The flavin reductase (NADH) of Alphaproteobacteria posed a problem of mixed chemistry. The site in question combined aliphatic and aromatic side chains with exposed main-chain groups and charged residues, so a partner had to cover nonpolar surface while compensating the polar groups that it stripped of water. The partner here was a nanobody (VHH) of 120 residues. All structures and effects on binding were computed predictions rather than measurements.

The target sequence was: MAEGGPTLSSPLQTGFRSAMRRLSSAVGVVTAHSPQGAVGMAATSITSLTMDPPTLLLCVNRSNSFHARMAQDELFAVNLLSDHQRDISIAFGGAMRHEDRFTVGRWGEDDHGLPWLEEAQANLTCRVAKLVPYGTHTVVIAGIEAVRVAETISPLIYQDGSYL

The starting nanobody sequence was: QVQLVESGGGMVQPGGSLRLSCAASGFTFSDYSMSWVRRAPGKGPEWVSTINKDGSKISYADSVKGRFTISRDNAKNTLYLQMNSLKPEDTALYYCATEEDKGSELYVHWGQGTQVTVSS

The predicted pose of the binder on its target:
Amino acid sequence: MAEGGPTLSSPLQTGFRSAMRRLSSAVGVVTAHSPQGAVGMAATSITSLTMDPPTLLLCVNRSNSFHARMAQDELFAVNLLSDHQRDISIAFGGAMRHEDRFTVGRWGEDDHGLPWLEEAQANLTCRVAKLVPYGTHTVVIAGIEAVRVAETISPLIYQDGSYL
Amino acid sequence: QVQLVESGGGMVQPGGSLRLSCAASGFTFSDYSMSWVRRAPGKGPEWVSTINKDGSKISYADSVKGRFTISRDNAKNTLYLQMNSLKPEDTALYYCATEEDKGSELYVHWGQGTQVTVSS
Repeated sequence: MAEGGPTLSSPLQTGFRSAMRRLSSAVGVVTAHSPQGAVGMAATSITSLTMDPPTLLLCVNRSNSFHARMAQDELFAVNLLSDHQRDISIAFGGAMRHEDRFTVGRWGEDDHGLPWLEEAQANLTCRVAKLVPYGTHTVVIAGIEAVRVAETISPLIYQDGSYL
Repeated sequence: QVQLVESGGGMVQPGGSLRLSCAASGFTFSDYSMSWVRRAPGKGPEWVSTINKDGSKISYADSVKGRFTISRDNAKNTLYLQMNSLKPEDTALYYCATEEDKGSELYVHWGQGTQVTVSS
């Protein structure tokens, strides 16, 4: 069964979707370790929270298997995609089984062995500082422990239901 | 529930043409961008083309530009891919897909695929 469809949305839900489609979002893939190997998911909710100390947040659906990796003090990586890395977003958005996703793209590692996507716009190693559950999602607040950036800014952007 | 059913695949000689169709149901088709994605044997998914909800924005992978044409008919809830000048490298299982931002994450709904085989 495919994950929840938007059929029979309320008028408010329809309006909210329309409003959010106007907002451009950088596309990222968040990655982590699990007992079964590397895991990851495509995400559009990655947001800078504060610089003191450097901290970001993201929102993870509780129904996504990646959610099991989000626990206090656990490490994960944020890989902001380059504009030529649409295939990676597709793979990590559920087009591939978890064990096969890392065959798309070239992957290196940070100092902890976390998957870092090569040619990404940015790679950030993050440590979970706080988890705030809310309805279907958990807000994950994480401190930044390592950063690598590309020389040229050319991000993959998602807007109005498609990539730019 | 979302259903995407691809059809129109088959075996064709190099240089030939095929037209793929994707029948959509279970969601408001006209509100969503649609994509074709293909998977060659032993490889991961390769994005082919995307068309936005009203057809005003269309994009293609470099490997298919000039040979493939994506289109949609929102009245019939159907997505199309016209494939011309087919090459052996186009051999793959072709999927119709739609992406949904589920409030924080991208999720891909996809069908069962239709096989395209290009060989002499």

Residues were numbered sequentially along each chain, not by an antibody scheme. In the starting model, the nanobody's third complementarity-determining region (CDR3) lay along target residues Met41 to Ser45, its framework covered the region around target Ile90, and CDR1 reached target Arg21. Each variant was made from, and compared with, the best design up to that point, called the parent.

The replacement V108T, in CDR3, was predicted to be favorable for binding. Valine had packed against target Gly93 and shared a main-chain hydrogen bond with it, and threonine kept only the bond. Elsewhere, binder Glu105 engaged target Asn64 and binder Tyr107 met target Gly94, while binder Glu99 and Asp101 lost their hydrogen bonds to target Tyr163 and Thr44. A hydroxyl in place of a methyl may have suited the exposed backbone of this target loop, although the contacts showed no single cause. The variant became the parent.

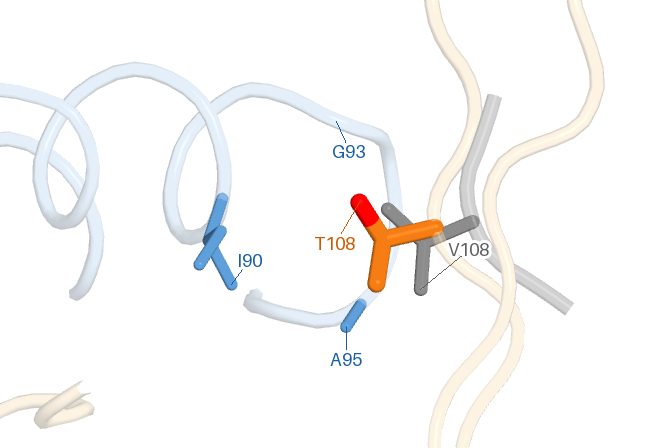
V108T beside target Ile90, Gly93 and Ala95, with the old side chain in gray, the new one in orange and target residues in blue. Only one of the repeated predictions is pictured each time, with dashes for its possible hydrogen bonds; the text counts only contacts that most of the models share.

With E105Q engineered into CDR3, the target was expected to find the nanobody an essentially unchanged partner. Glutamate had hydrogen bonded to target Asn64, whereas glutamine lay against target Met41 and Val60 and bonded to the backbone of Cys59 and Asn61. The neighboring binder Ser104 gained a bond to target Ser45 but lost those to the Cys59 backbone and His137. Gains and losses along the loop apparently offset each other, and the parent was retained.

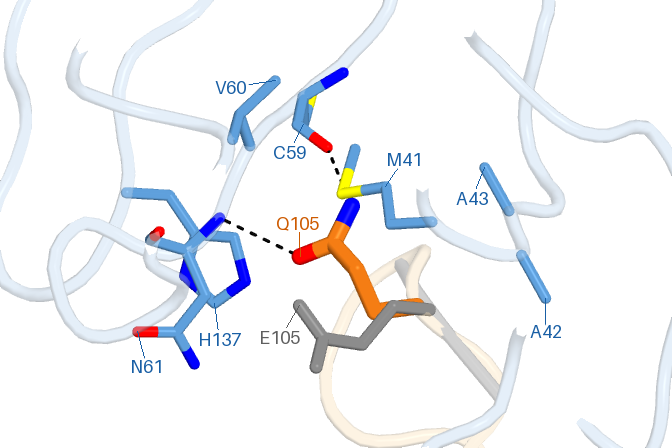
E105Q among target Met41, Cys59, Val60 and Asn61.

Versus the parent, L106F was predicted to bind far worse. Leu106, in CDR3, had rested against target Thr44, Tyr158 and Tyr163 while its main chain bonded to that of Ala42. With phenylalanine, the nanobody could not be placed reliably on the target. The rigid ring was plausibly too large, or differently shaped from the space that leucine filled.

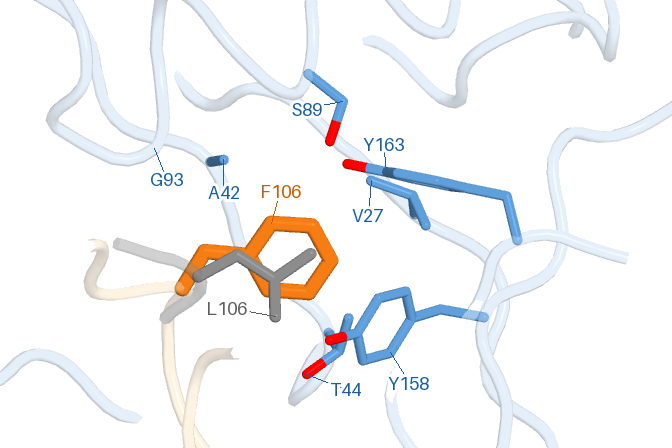
L106F with target Val27, Ala42, Thr44, Tyr158 and Tyr163.

The predicted affinity of the G103F variant sank far below that of the parent. Gly103, in CDR3, had made no consistent contact with the target, and the variant gave no dependable complex to inspect. The loop may have needed either the compactness of glycine or the backbone angles that it permits. A residue without contacts was thus not necessarily free to change.

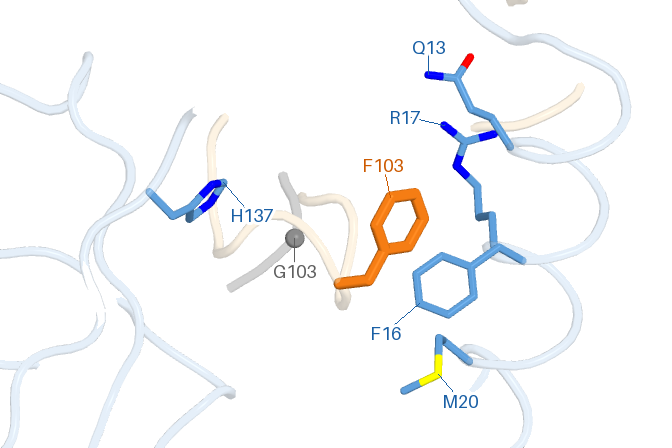
G103F near target Gln13, Phe16, Arg17, Met20 and His137.

The L106D variant was expected to bind the target far more weakly than the parent. No credible binding geometry emerged to succeed leucine's packing against target Thr44, Tyr158 and Tyr163. Aspartate branches at the same carbon as leucine, but its carboxylate would presumably have paid heavily to shed water in these largely nonpolar surroundings.

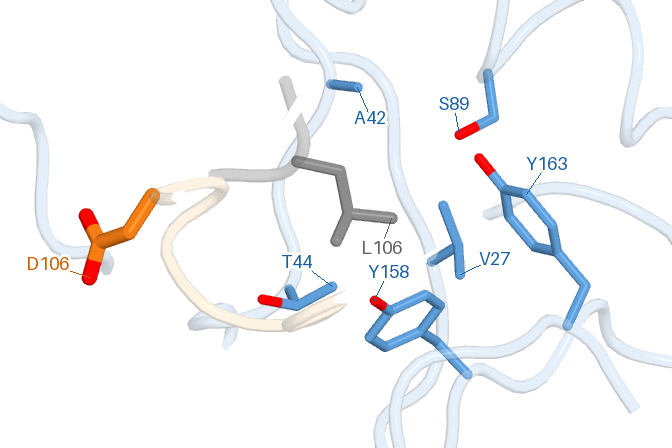
L106D, laid onto the parent's pose, with target Val27, Ala42, Thr44, Tyr158 and Tyr163.

Modelled binding after L106S was much weaker. The position of the nanobody became uncertain, so no new contacts could be assigned. Serine carried neither a charge nor excess bulk, which suggested that losing leucine's hydrocarbon contact with the target tyrosines was costly in itself.

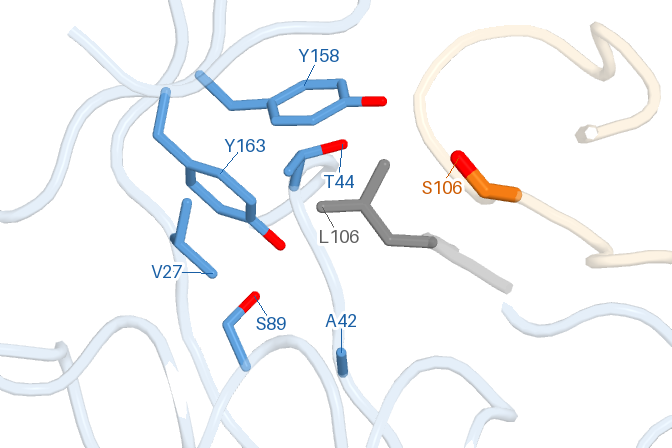
L106S amid target Val27, Thr44, Ser89, Tyr158 and Tyr163.

The CDR1 replacement Y32R was computed to be about neutral for binding. Tyrosine had only grazed target Pro6 and Arg21, and arginine found no lasting partner. Little seemed to be at stake in this peripheral side chain, and the parent kept its tyrosine.

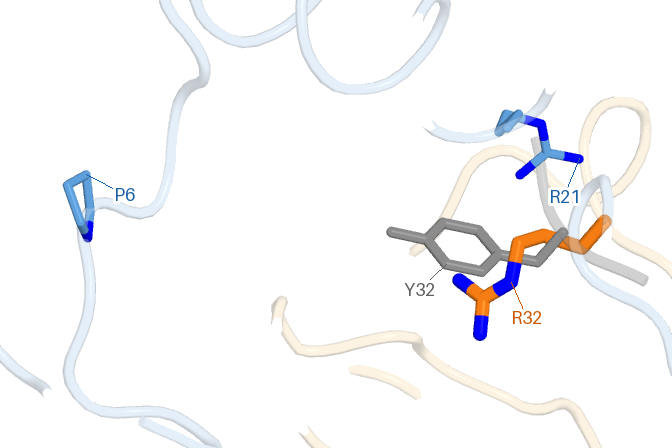
Y32R beside target Pro6 and Arg21.

With L106N built in, the nanobody was predicted to be a far looser partner for the target. Asparagine approximates leucine in size and branching, yet it yielded no trustworthy arrangement of the complex. Taken with the phenylalanine, aspartate and serine variants, this implied that the space bounded by target Thr44, Tyr158 and Tyr163 selected for both shape and nonpolar character. The parent retained Leu106.

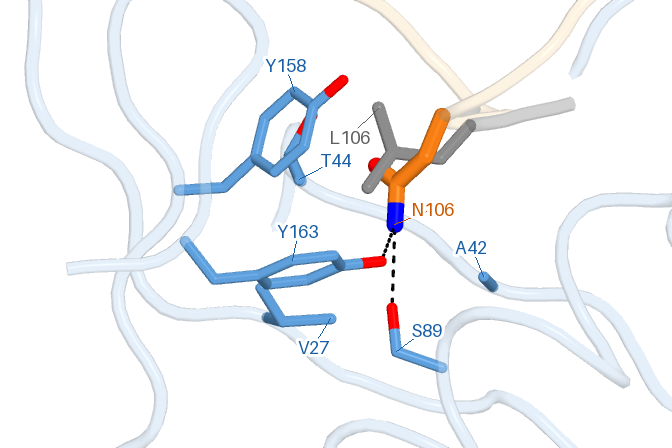
L106N with target Val27, Ala42, Thr44, Tyr158 and Tyr163.

Versus the parent, D31E bound about equally well in the prediction. This CDR1 residue kept its backbone hydrogen bond to target Arg21, and the longer side chain added a salt bridge to the same arginine. Binder Glu105 meanwhile lost contact with target Asn64. That loss may have balanced the gain, or the ion pair may have been worth little in competition with water. The replacement was not kept.

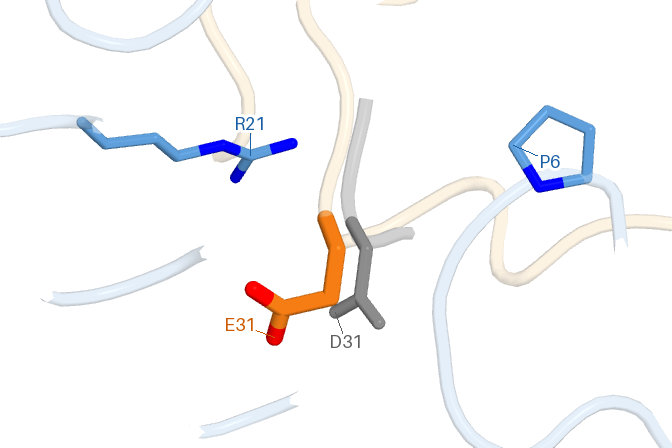
D31E near target Pro6 and Arg21.

The computed affinity of the E105D variant fell below that of the parent. The shorter acid left target Asn64, settled against Asn61 and hydrogen bonded to His137. Binder Leu106 lost its main-chain bond to target Ala42, and binder Tyr107 its packing against target Gly94. Holding the carboxylate closer to the backbone may have pulled the adjoining loop out of position.

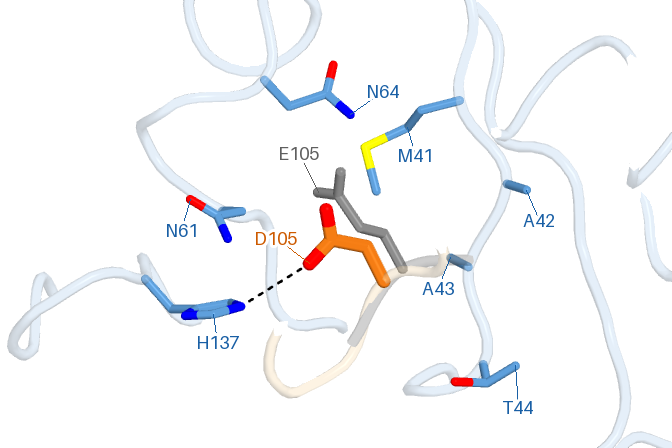
E105D among target Ala42, Asn61, Asn64 and His137.

The D101K variant was expected to bind the target about as tightly as the parent. Aspartate, in CDR3, had made only glancing contact with target Thr44 and Tyr158, while lysine lay against Tyr158 and hydrogen bonded to target Ser25. Binder Glu105 shifted from target Asn64 to Asn61 and His137, and the bond between binder Leu106 and target Ala42 was lost. The charge reversal seemed to trade one set of contacts for another, and it was not carried forward.

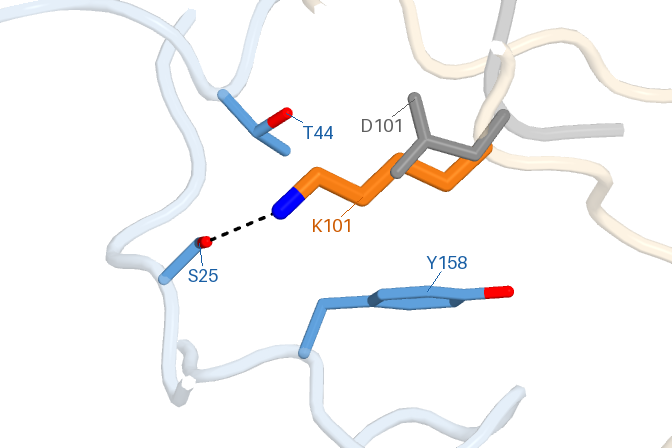
D101K with target Ser25, Thr44 and Tyr158.

Predicted binding after S104G was much stronger. Serine had packed against target Cys59 and hydrogen bonded to its backbone and to His137. Glycine gave up these contacts and kept the main-chain bond to target Thr44. At the same time, binder Asp101 regained its bond to Thr44 and binder Leu106 packed against target Ala42. Removing the side chain probably relieved crowding or backbone strain and let CDR3 seat more closely. This variant, which also carried Thr108, became the parent.

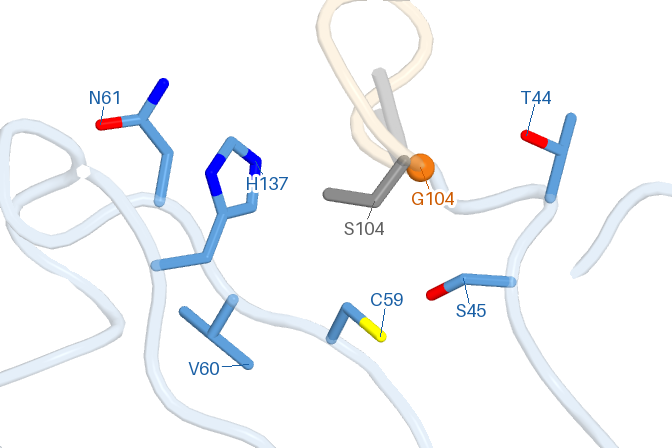
S104G beside target Thr44, Ser45, Cys59 and His137.

The CDR1 replacement S33N was predicted to be roughly neutral for binding. Serine had scarcely reached the target loop from Asp160 to Ser162, whereas asparagine hydrogen bonded to the backbone of Asp160 and Gly161 and to Ser162. These bonds may merely have replaced equivalent ones to water, and the parent stood.

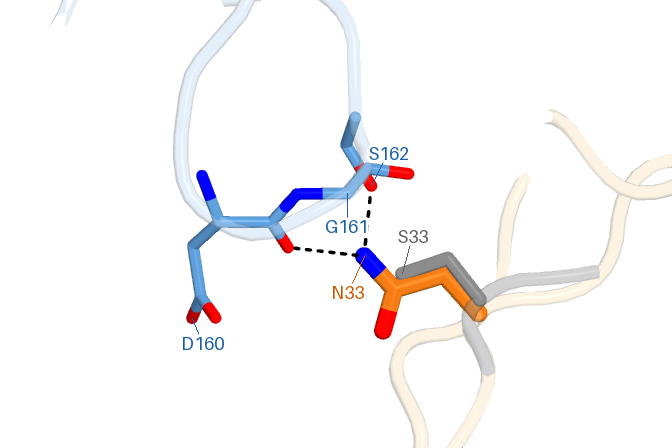
S33N with target Asp160, Gly161 and Ser162.

With Y32D introduced, the target was expected to find the nanobody neither a tighter nor a looser partner. In place of tyrosine's marginal contact with target Arg17 and Arg21, aspartate formed a salt bridge with Arg21, and binder Val37 gained packing against target Ile90. Aromatic, basic and acidic residues had now fared alike at binder position 32, which suggested that it contributed little. Tyrosine stayed.

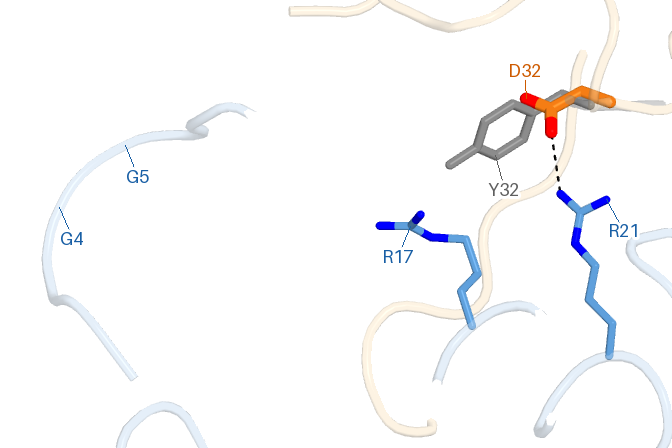
Y32D near target Gly4, Gly5, Arg17 and Arg21.

Versus the parent, G104Q was computed to bind far worse. Glutamine preserved glycine's main-chain bond to target Thr44, added backbone bonding to Thr44 and Ser45, and packed against Ser45 and Cys59. Binder Thr50 also gained a bond to target Arg86. These added contacts did not explain the result. Since glycine outranked both serine and glutamine, a side chain here probably carried a steric or conformational cost greater than its contacts repaid.

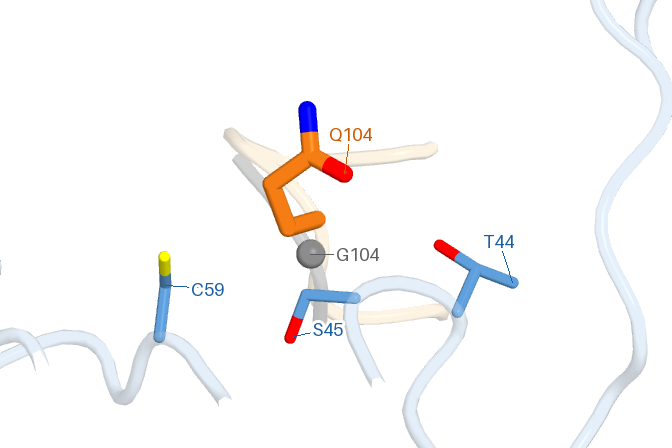
G104Q beside target Thr44, Ser45 and Cys59.

When E105Q was made in the parent carrying Gly104, the predicted affinity rose above that of the parent. Glutamine gave up glutamate's bond to target Asn64, packed against Met41, Val60 and Asn61, and hydrogen bonded to the backbone of Cys59 and Asn61. Binder Tyr107 took up a bond to target Asn64. An amide can donate hydrogen bonds to backbone carbonyls, as a carboxylate cannot. The same replacement had been neutral beside binder Ser104, perhaps because serine and glutamine competed for the backbone of target Cys59. This time it was kept.

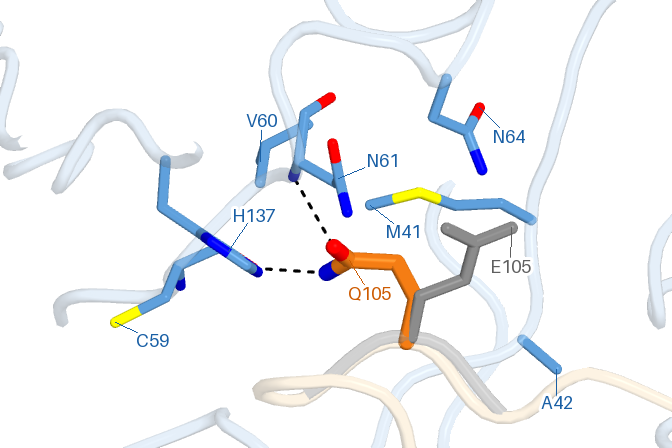
E105Q with target Met41, Cys59, Val60, Asn61 and Asn64.

The best design overall combined S104G, E105Q and V108T. It was predicted, with a confidently modelled interface, to bind far better than the starting nanobody.

Its sequence was: QVQLVESGGGMVQPGGSLRLSCAASGFTFSDYSMSWVRRAPGKGPEWVSTINKDGSKISYADSVKGRFTISRDNAKNTLYLQMNSLKPEDTALYYCATEEDKGGQLYTHWGQGTQVTVSS

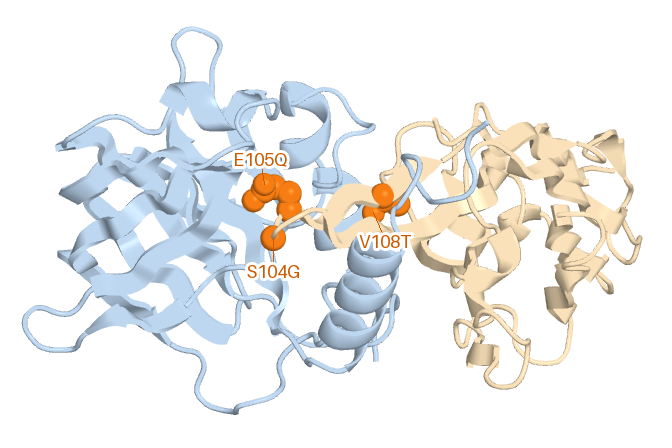
The whole final complex, with the target in pale blue, the nanobody in pale orange and the side chains that differ from the start as orange spheres.

The predictions favored a binder whose CDR3 main chain paired with that of the target, through binder Gly104 to target Thr44 and Ser45, binder Leu106 to target Ala42, and binder Thr108 to target Gly93. Among the residues tried, they preferred glycine at binder positions 103 and 104, a neutral amide at 105 that reached the backbone of target Cys59 and Asn61 when glycine preceded it, and threonine over valine at 108. At 106 they called for leucine, lodged among target Val27, Ala42, Thr44, Tyr158 and Tyr163. Binder framework residues Val37, Pro45, Trp47 and Trp110, which were never varied, supplied further packing around target Arg86, Ile90 and Met96.

On the binder, the predictions disfavored bulk at 103 or 104, a shortened acid at 105, and aromatic, polar or charged substitutes for Leu106. They were indifferent to a charge reversal at 101 and to added salt bridges or hydrogen bonds from CDR1. The close fit of CDR3 appeared to matter more to this target than extra polar contacts at the edge of the site.